# Nanobody mutations against a molybdopterin synthase sulfur carrier subunit

Target, the molybdopterin synthase sulfur carrier subunit of an Acidobacteriota bacterium: MPVKVMIPSPLRPYAGKRDSAEFSARTVGEALGHLTTEFAELRKHLFTEDGKLRSFVNVYVNDEDIRYLAKENTPTKDGDTISIIPSIAGGASTGVVSGPGTGRSRRREESLFAACSCKSNWNLKE

Starting nanobody (VHH): DVQLQASGGGSVQAGGSLRLSCVASQNVSNFKTMGWYRQVPGSQRERVALIVKDFIDYAGSVEGRFTISRDNAKNSIYLQMNNLKPEDSAVYYCRAVRGGPYWGQGTQVTVSS

Here is the predicted structure of the unmutated complex.
């Protein structure tokens, strides 16, 4: 079985509206490279112009944050799941969180995302 | 040690609704990742809903029909399933992660046409 990359809903318009894609990959970086090769519009949303992951993009392998592993060099094996998780500013849960569209329920707006132009693309998502 | 108890499954006709519950033995706000998975016989479990901190997402096949929620006061997560289809029939599992993954026992959902 290949590695499965789960695409978060805000990014699906740039990935043919798919919620996931599967690739043969030996590292997280390789899997994300294949993903952005197949869906070129995703590249600017995941990577800076220098080719580094954007600071508000978190990547998990089997529910473990790769920052605490080997980052993009984190090895993958068949059957692993990679999750792309955008950061939501404001961190702490206050009690009840429900979706859809409730990602800002603890805060009145998306001001912590204002430093990144990718946030405006997410607001324009249909 | 963490225990997860899932409930709320049952039989319903297409177009109907069900609400799944998952009660944790510890405060659900302590988990890094929580979600709902489902499995049909002969297939791998698939993730249908996810909460990571305050980020919530769904599989494309259930988006707009399913809603995951968390109630820290009741140590519970829920999956509200509306407009159910026969292809939603599966065993549903809740999952929570802190250090390692914890799974609830499955609860069967059967949707007949």
């Amino acid at each position: 079985m290949p590695v499965k990359v789960m695409i978060p809903s805000p990014l699906r318009p740039y990935a043919g509206k798919r919620d996931s894609a599967e690739f043969s990959a030996r590292t997280v970086g390789e899997a994300l490279g294949h993903l952005t090769t197949e869906f070129a519009e995703l590249r600017k949303h995941l990577f800076t112009e220098d080719g580094k992951l954007r600071s508000f993009v978190n990547v998990y392998v089997n529910d473990e944050d790769i920052r605490y592993l080997a980052k993009e060099n984190t090895p993958t094996k068949d059957g692993d799941t990679i999750s792309i998780i955008p950061s939501i500013a404001g961190g702490a849960s206050t009690g009840v969180v429900s979706g859809p569209g409730t990602g800002r329920s603890r805060r009145r707006e998306e001001s912590l995302f204002a430093a990144c132009s990718c946030k405006s693309n997410w607001n324009l998502k249909e | 040690d963490v225990q997860l108890q899932a409930s709320g499954g049952g039989s319903v006709q297409a177009g109907g609704s069900l609400r799944l519950s998952c009660v944790a033995s510890q405060n659900v706000s302590n988990f890094k990742t929580m979600g709902w998975y489902r499995q049909v016989p002969g297939s791998q479990r698939e993730r249908v809903a996810l909460i990571v901190k305050d980020f919530i997402d769904y599989a494309g096949s259930v988006e707009g029909r399913f809603t995951i929620s968390r109630d820290n006061a009741k140590n519970s997560i829920y999956l509200q399933m509306n407009n159910l289809k026969p292809e939603d029939s599966a065993v549903y599992y809740c999952r929570a992660v802190r250090g390692g993954p914890y799974w609830g026992q499955g609860t069967q959902v059967t949707v007949s046409s």

The modelled site on the target included Ser9, Pro10 and Arg12 in a helical stretch, the strand residues Met6, Tyr60, Ser83, Ile85 and Pro86, and loop residues such as Pro8, Asp19, Asp63 and Ile88. Numbering is sequential along each chain and follows no antibody scheme. All structures and binding outcomes here were predicted by computer, and none was measured. Each variant was made from the working design, meaning the best one up to that point.

## Asp57→Asn, Tyr58→Ser and Ala59→Tyr

The first variant combined Asp57→Asn, Tyr58→Ser and Ala59→Tyr in the nanobody's CDR2 and ranked worse than the starting design. Neither could be placed reliably on the target, so there were no contacts to explain the difference.

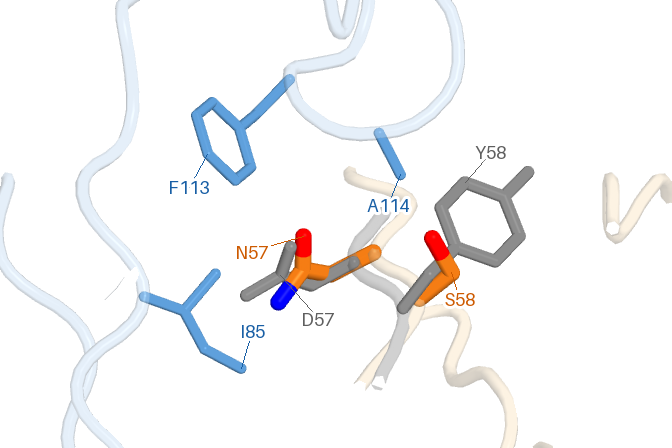
Asp57→Asn and Tyr58→Ser near target Ile85, Phe113 and Ala114, overlaid in the variant's pose, with old side chains gray, new ones orange and target residues blue. Here and below, any dashes link polar atoms that lie close in one sampled model; the description keeps to bonds found in a majority of the models.

## Phe31→Met, Ile56→Pro and Tyr58→Leu

Phe31→Met in CDR1, together with Ile56→Pro and Tyr58→Leu in CDR2, was predicted to impair binding. The nanobody's placement remained uncertain, and the mutations were dropped.

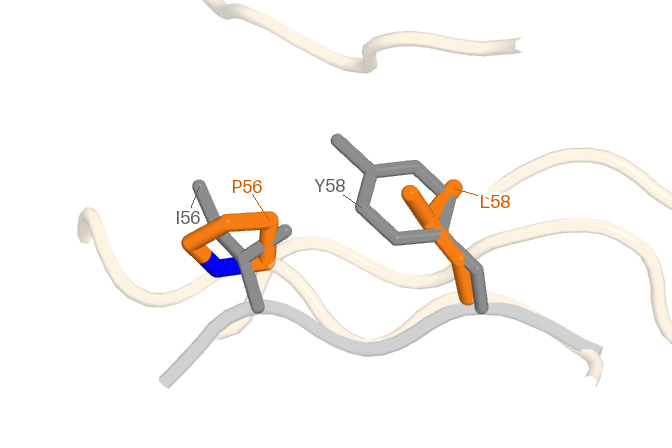
Ile56→Pro and Tyr58→Leu, overlaid in the variant's pose, with no target residue close enough to draw.

## Val52→Ala, Ile56→Pro and Arg98→Ala

With Val52→Ala and Ile56→Pro in CDR2 and Arg98→Ala in CDR3, the nanobody also ranked worse. No dependable complex emerged to show why.

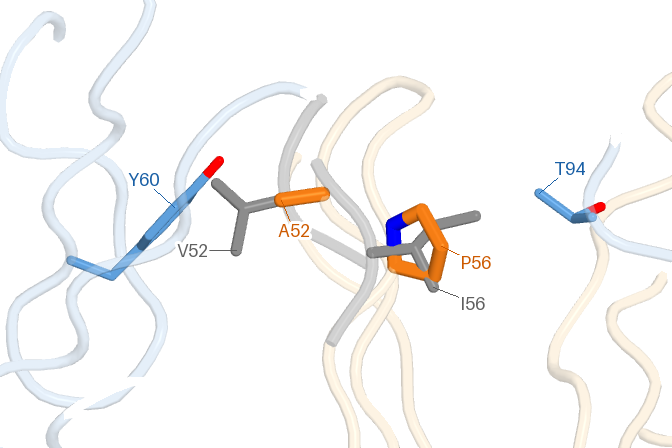
Ile56→Pro and Val52→Ala, overlaid in the variant's pose near target Tyr60 and Thr94.

## Tyr58→Lys and Arg95→Gly

Pairing Tyr58→Lys in CDR2 with Arg95→Gly in CDR3 was predicted to impair binding. The binding mode was again unresolved, and the starting sequence remained the working design.

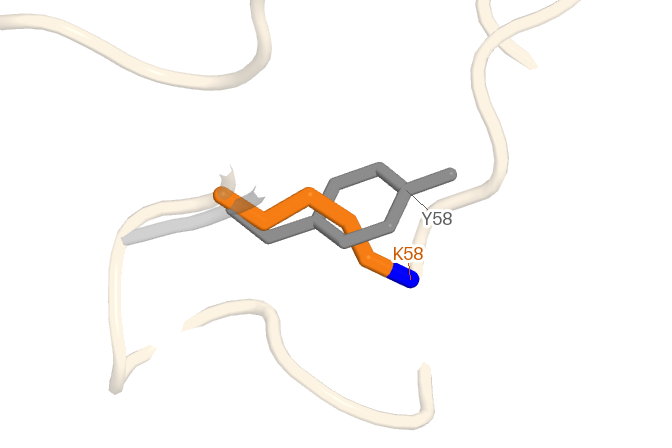
Tyr58→Lys, overlaid in the variant's pose, with no target residue within drawing range.

## Leu50→Ile, Ile56→Arg and Tyr58→Leu

The CDR2 mutations Leu50→Ile, Ile56→Arg and Tyr58→Leu ranked far better, and this variant became the working design. The nanobody now took up a well-defined position, with the backbone of its Leu58 hydrogen-bonded to target Arg12. Neither Ile50 nor Arg56 touched the target consistently.

Since a backbone bond does not require leucine, the gain may have come from how CDR2 presented its unchanged residues, including Val52, Phe55 and Asp57. No single mutation can take the credit, and Tyr58→Leu had already appeared in a combination that ranked worse.

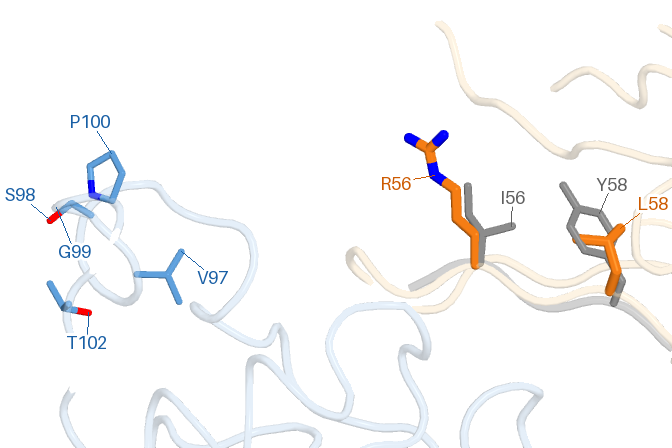
Ile56→Arg and Tyr58→Leu, shown with target Val97, Ser98, Gly99, Pro100 and Thr102.

## Asp57→Ile

Asp57→Ile in CDR2 ranked far worse than the new working design. The aspartate had rested against target Pro8 and Ser9, hydrogen-bonded to both the backbone and side chain of Ser9, and formed a salt bridge with Arg12. Isoleucine's hydrocarbon side chain can make none of those polar bonds, which probably explains why the variant had no reliable placement.

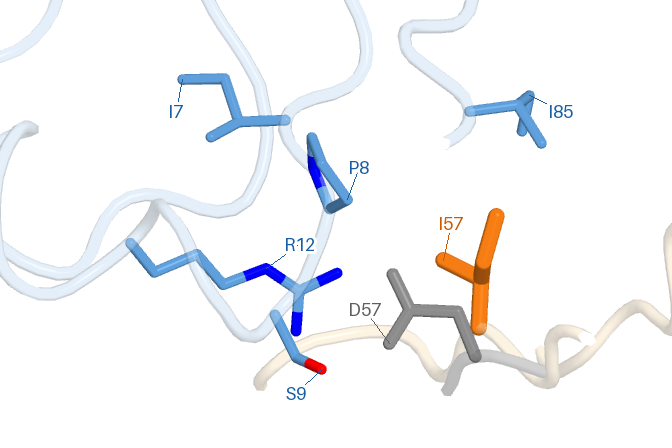
Asp57→Ile, overlaid in the working design's pose near target Pro8, Ser9, Arg12 and Ile85.

## Asp57→Asn

On its own, Asp57→Asn was predicted to impair binding severely, and the complex became uncertain. Asparagine is about the size of aspartate and can still form hydrogen bonds, but it is neutral. This suggests that the negative charge mattered, both for pairing with target Arg12 and for accepting hydrogen bonds from Ser9.

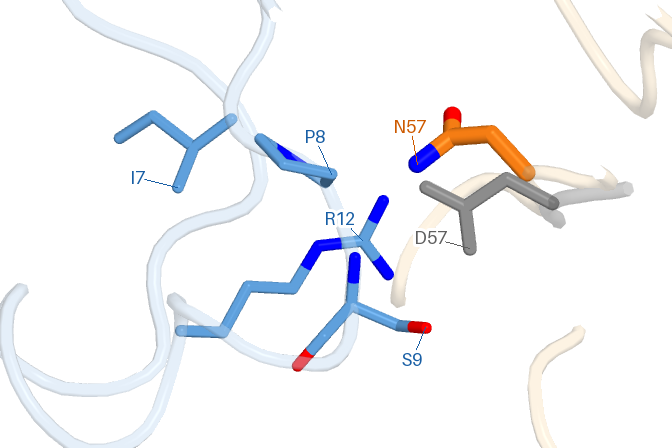
Asp57→Asn, overlaid in the working design's pose beside target Ile7, Pro8, Ser9 and Arg12.

## Leu58→Gln

Leu58→Gln in CDR2 left the ranking essentially unchanged, and leucine was retained. Glutamine made the same backbone hydrogen bond to target Arg12, as expected of a contact that does not use the binder's side chain. Elsewhere, binder Lys32 lost its hydrogen bond to the backbone of target Asp63, and binder Asp57 lost contact with target Pro8, at no evident net cost.

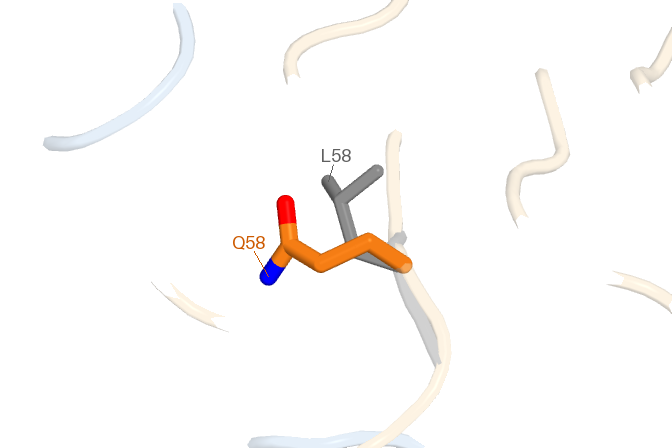
Leu58→Gln, overlaid in the variant's pose, with no target residue near enough to show.

## Asp57→Val

The Asp57→Val variant ranked far worse and could not be docked with confidence. Valine is compact but nonpolar, so it presumably left target Ser9 and Arg12 without the partner that aspartate had supplied.

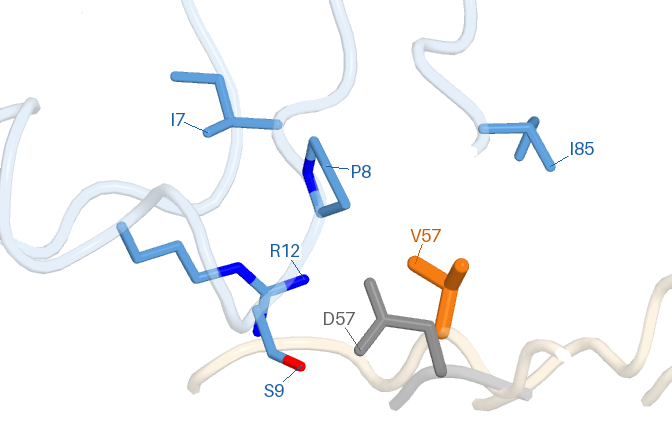
Asp57→Val, overlaid in the working design's pose near target Pro8, Ser9, Arg12 and Ile85.

## Phe31→Met and Val52→Ala

Together, Phe31→Met in CDR1 and Val52→Ala in CDR2 were predicted to impair binding greatly, leaving no clear binding mode. Binder Val52 had nestled against target Tyr60 and Ile85, whereas Phe31 had made no lasting contact. Shortening the valine may have left a gap at that hydrophobic patch, although an effect of Met31 on loop shape cannot be excluded.

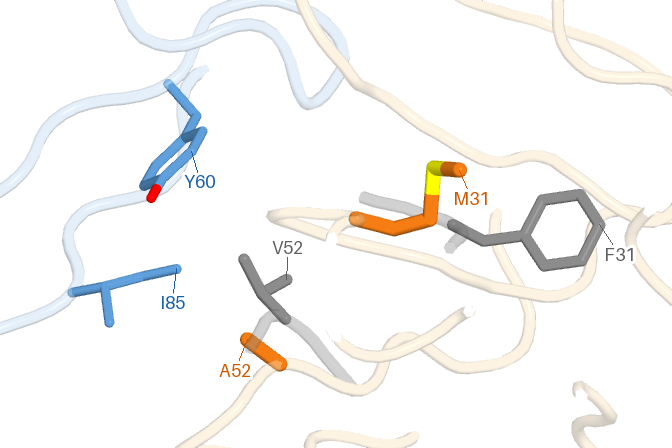
Val52→Ala and Phe31→Met, shown with target Tyr60 and Ile85.

## Asp57→Leu

Asp57→Leu ranked far worse, and the nanobody's position was no longer defined. Leucine branches at the same carbon as aspartate, so a similar outline was apparently no substitute for the carboxylate's bonds to target Ser9 and Arg12.

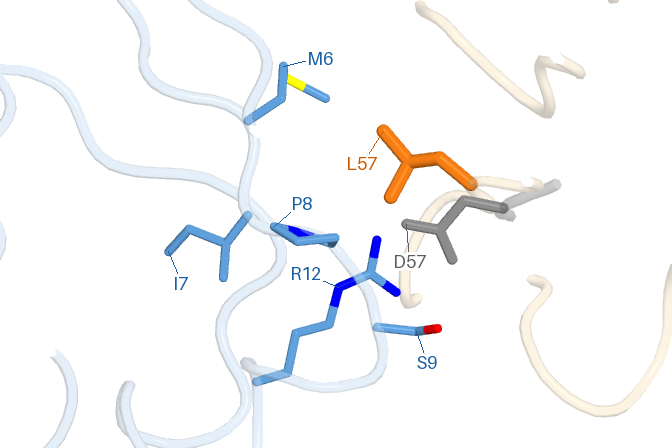
Asp57→Leu, overlaid in the working design's pose near target Met6, Pro8, Ser9 and Arg12.

## Phe55→Ile and Leu58→Asp

A variant carrying Phe55→Ile and Leu58→Asp in CDR2 ranked far worse and gave no trustworthy complex. Binder Phe55 had lain against target Pro8, Ile85 and Pro86. Aromatic rings sit well on prolines, and the smaller isoleucine may have covered this surface poorly. However, Asp58 also added a charge at the position whose backbone had bonded to target Arg12, and the two effects could not be separated.

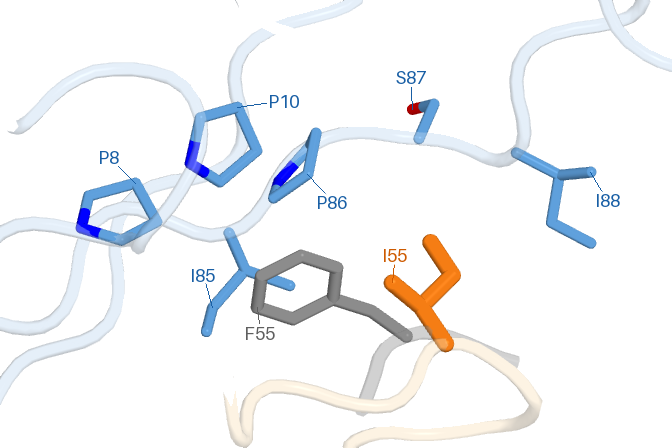
Phe55→Ile, overlaid in the working design's pose among target Pro8, Pro10, Ile85, Pro86 and Ile88.

## Phe55→Tyr and Asp57→Pro

Phe55→Tyr with Asp57→Pro was predicted to impair binding sharply, and the placement became unreliable. Tyrosine added a hydroxyl to a ring that had faced nonpolar target residues, while proline removed the carboxylate and constrained the backbone. Losing Asp57 had been enough to cause such a drop before, so this variant said little about tyrosine at position 55.

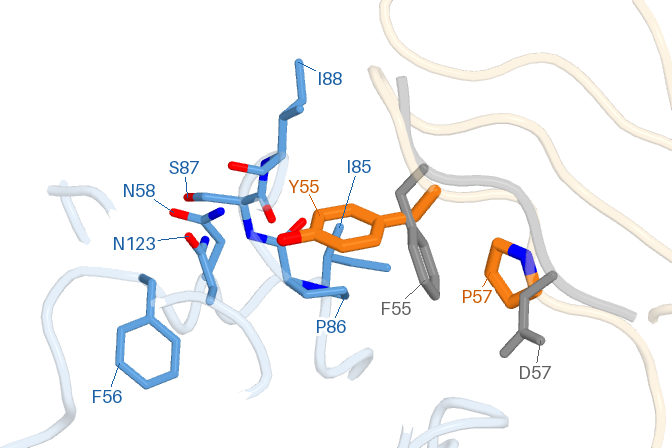
Phe55→Tyr and Asp57→Pro, overlaid in the working design's pose near target Phe56, Asn58, Ile85, Pro86 and Ile88.

## Lys32→Arg, Asp57→Asn and Leu58→Trp

Combining Lys32→Arg in CDR1 with Asp57→Asn and Leu58→Trp in CDR2 gave a variant that ranked far worse, with no settled position on the target. Binder Lys32 had hydrogen-bonded to the backbone of target Asp63 and formed a salt bridge with Glu64. Arginine kept that positive charge, and tryptophan added bulk at position 58. Any effect of either was obscured by Asp57→Asn, which had been very damaging alone.

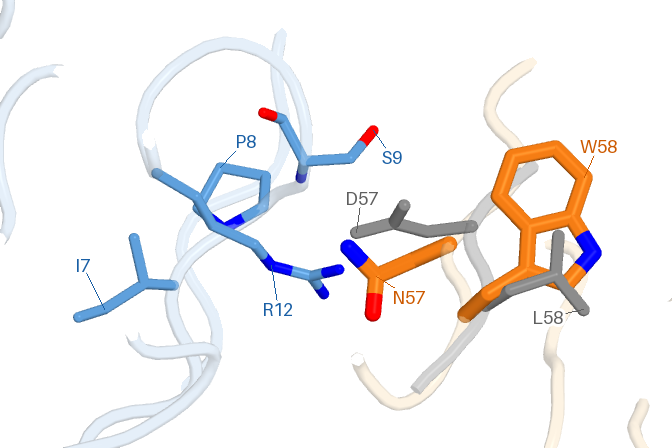
Asp57→Asn and Leu58→Trp, overlaid in the working design's pose beside target Pro8, Ser9 and Arg12.

## Thr33→His

Thr33→His in CDR1 was predicted to improve binding and was carried into the working design. Threonine had only grazed target Asp63. Histidine lay against both Tyr60 and Asp63 and hydrogen-bonded to the Asp63 backbone. Its larger, polar ring probably suited a spot where an aromatic and an acidic residue meet. The gain came even though binder Lys32 gave up its own bond to that backbone and binder Asp57 lost contact with target Pro8.

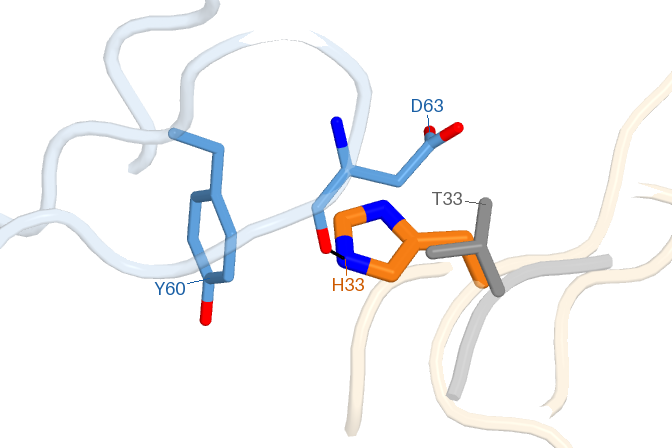
Thr33→His, shown with target Tyr60 and Asp63.

## Asp57→Val and Gly99→Thr

Against the updated working design, Asp57→Val with Gly99→Thr ranked far worse, and the modelled complex lost definition. Binder Gly99, in CDR3, had made only glancing contact with target Glu64. Removing the bonds from Asp57 to target Ser9 and Arg12 was the likelier cause, given the earlier result for valine alone.

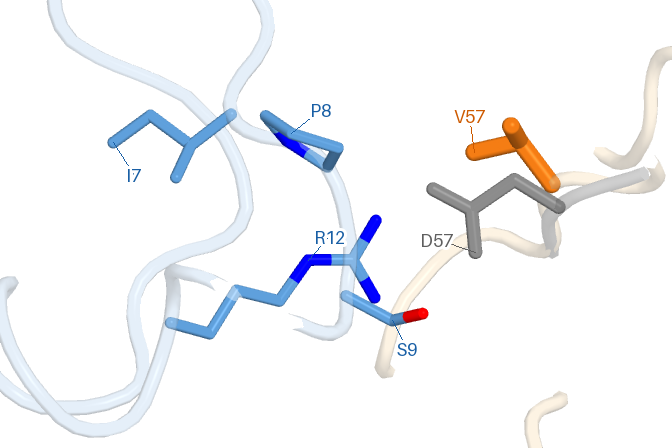
Asp57→Val, overlaid in the working design's pose beside target Ile7, Pro8, Ser9 and Arg12.

## Lys32→Ser and Met34→Leu

The CDR1 pair Lys32→Ser and Met34→Leu ranked better, and both mutations joined the working design. By this stage Lys32 had only brushed target Asp63 and Glu64. Serine made no persistent contact, nor did either residue at position 34. Between them, binder His33 lost its hydrogen bond to the backbone of target Asp63. The contacts therefore did not explain the gain, which might reflect a change within the loop from either mutation.

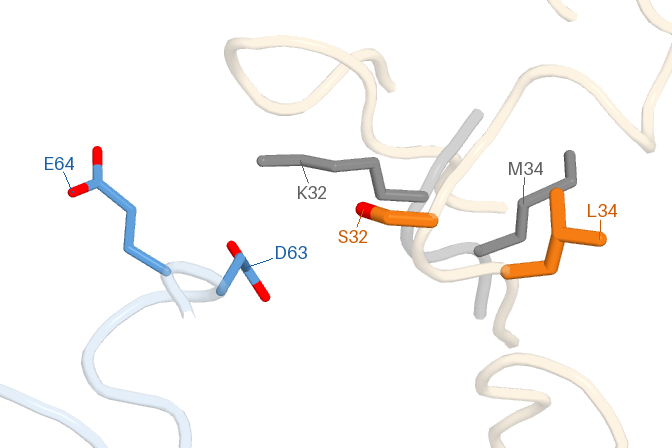
Lys32→Ser and Met34→Leu, shown with target Asp63 and Glu64.

## Asp57→Phe

Asp57→Phe was predicted to impair binding heavily and was not kept. In the working design, the aspartate touched target Pro8 again and retained its bonds to Ser9 and Arg12. The variant could not be placed reliably, suggesting that a large nonpolar ring replaced those bonds no better than the smaller side chains had.

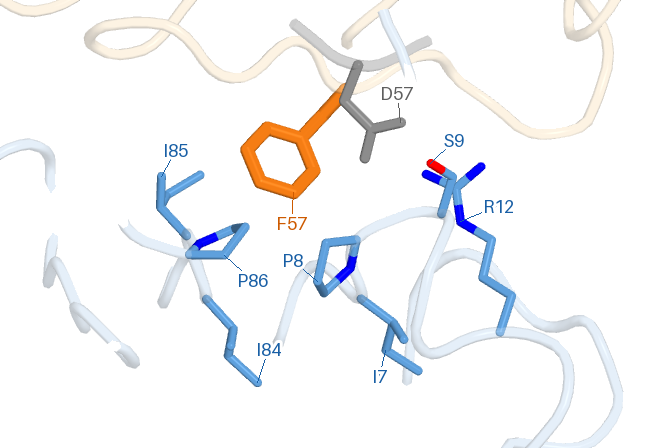
Asp57→Phe, overlaid in the working design's pose among target Pro8, Ser9, Arg12, Ile85 and Pro86.

## The resulting design

The best design overall ranked far better than the start and had a confidently predicted interface. It carried Lys32→Ser, Thr33→His, Met34→Leu, Leu50→Ile, Ile56→Arg and Tyr58→Leu.

Final nanobody: DVQLQASGGGSVQAGGSLRLSCVASQNVSNFSHLGWYRQVPGSQRERVAIIVKDFRDLAGSVEGRFTISRDNAKNSIYLQMNNLKPEDSAVYYCRAVRGGPYWGQGTQVTVSS

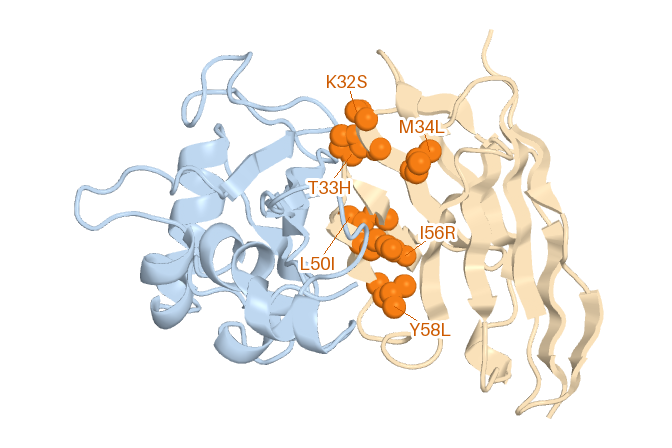
The whole final complex, with the target pale blue, the nanobody pale orange and the side chains that differ from the start as orange spheres.

## What this target wants from a binder

The predictions most clearly favored aspartate at binder position 57, facing target Ser9 and Arg12. Nearby they favored nonpolar cover, with binder Phe55 against target Pro8, Pro10, Ile85, Pro86 and Ile88, and binder Val52 against target Tyr60 and Ile85. At position 33, histidine was preferred to threonine, probably for its reach to target Tyr60 and Asp63, since its hydrogen bond was absent from the best design. Position 58 bonded through its backbone and accepted leucine or glutamine.

Other modelled contacts were never tested individually. In the binder's framework, Arg47 met target Met6 and hydrogen-bonded to Ser83, the Gly60 backbone bonded to target Asp19, and Glu63 paired with target Arg12. Binder Asp54 touched target Ile88, while target Asp63 formed a salt bridge with binder Arg95 and lay against binder Val97.

Overall, the predictions favored keeping Ile50, Arg56 and Leu58 as one set and Ser32 and Leu34 as another, although their individual roles were unresolved. They suggested caution about shrinking Val52 or Phe55, on the evidence of combined mutations only. Above all, they argued against giving up the negative charge at position 57, even for a side chain as similar as asparagine.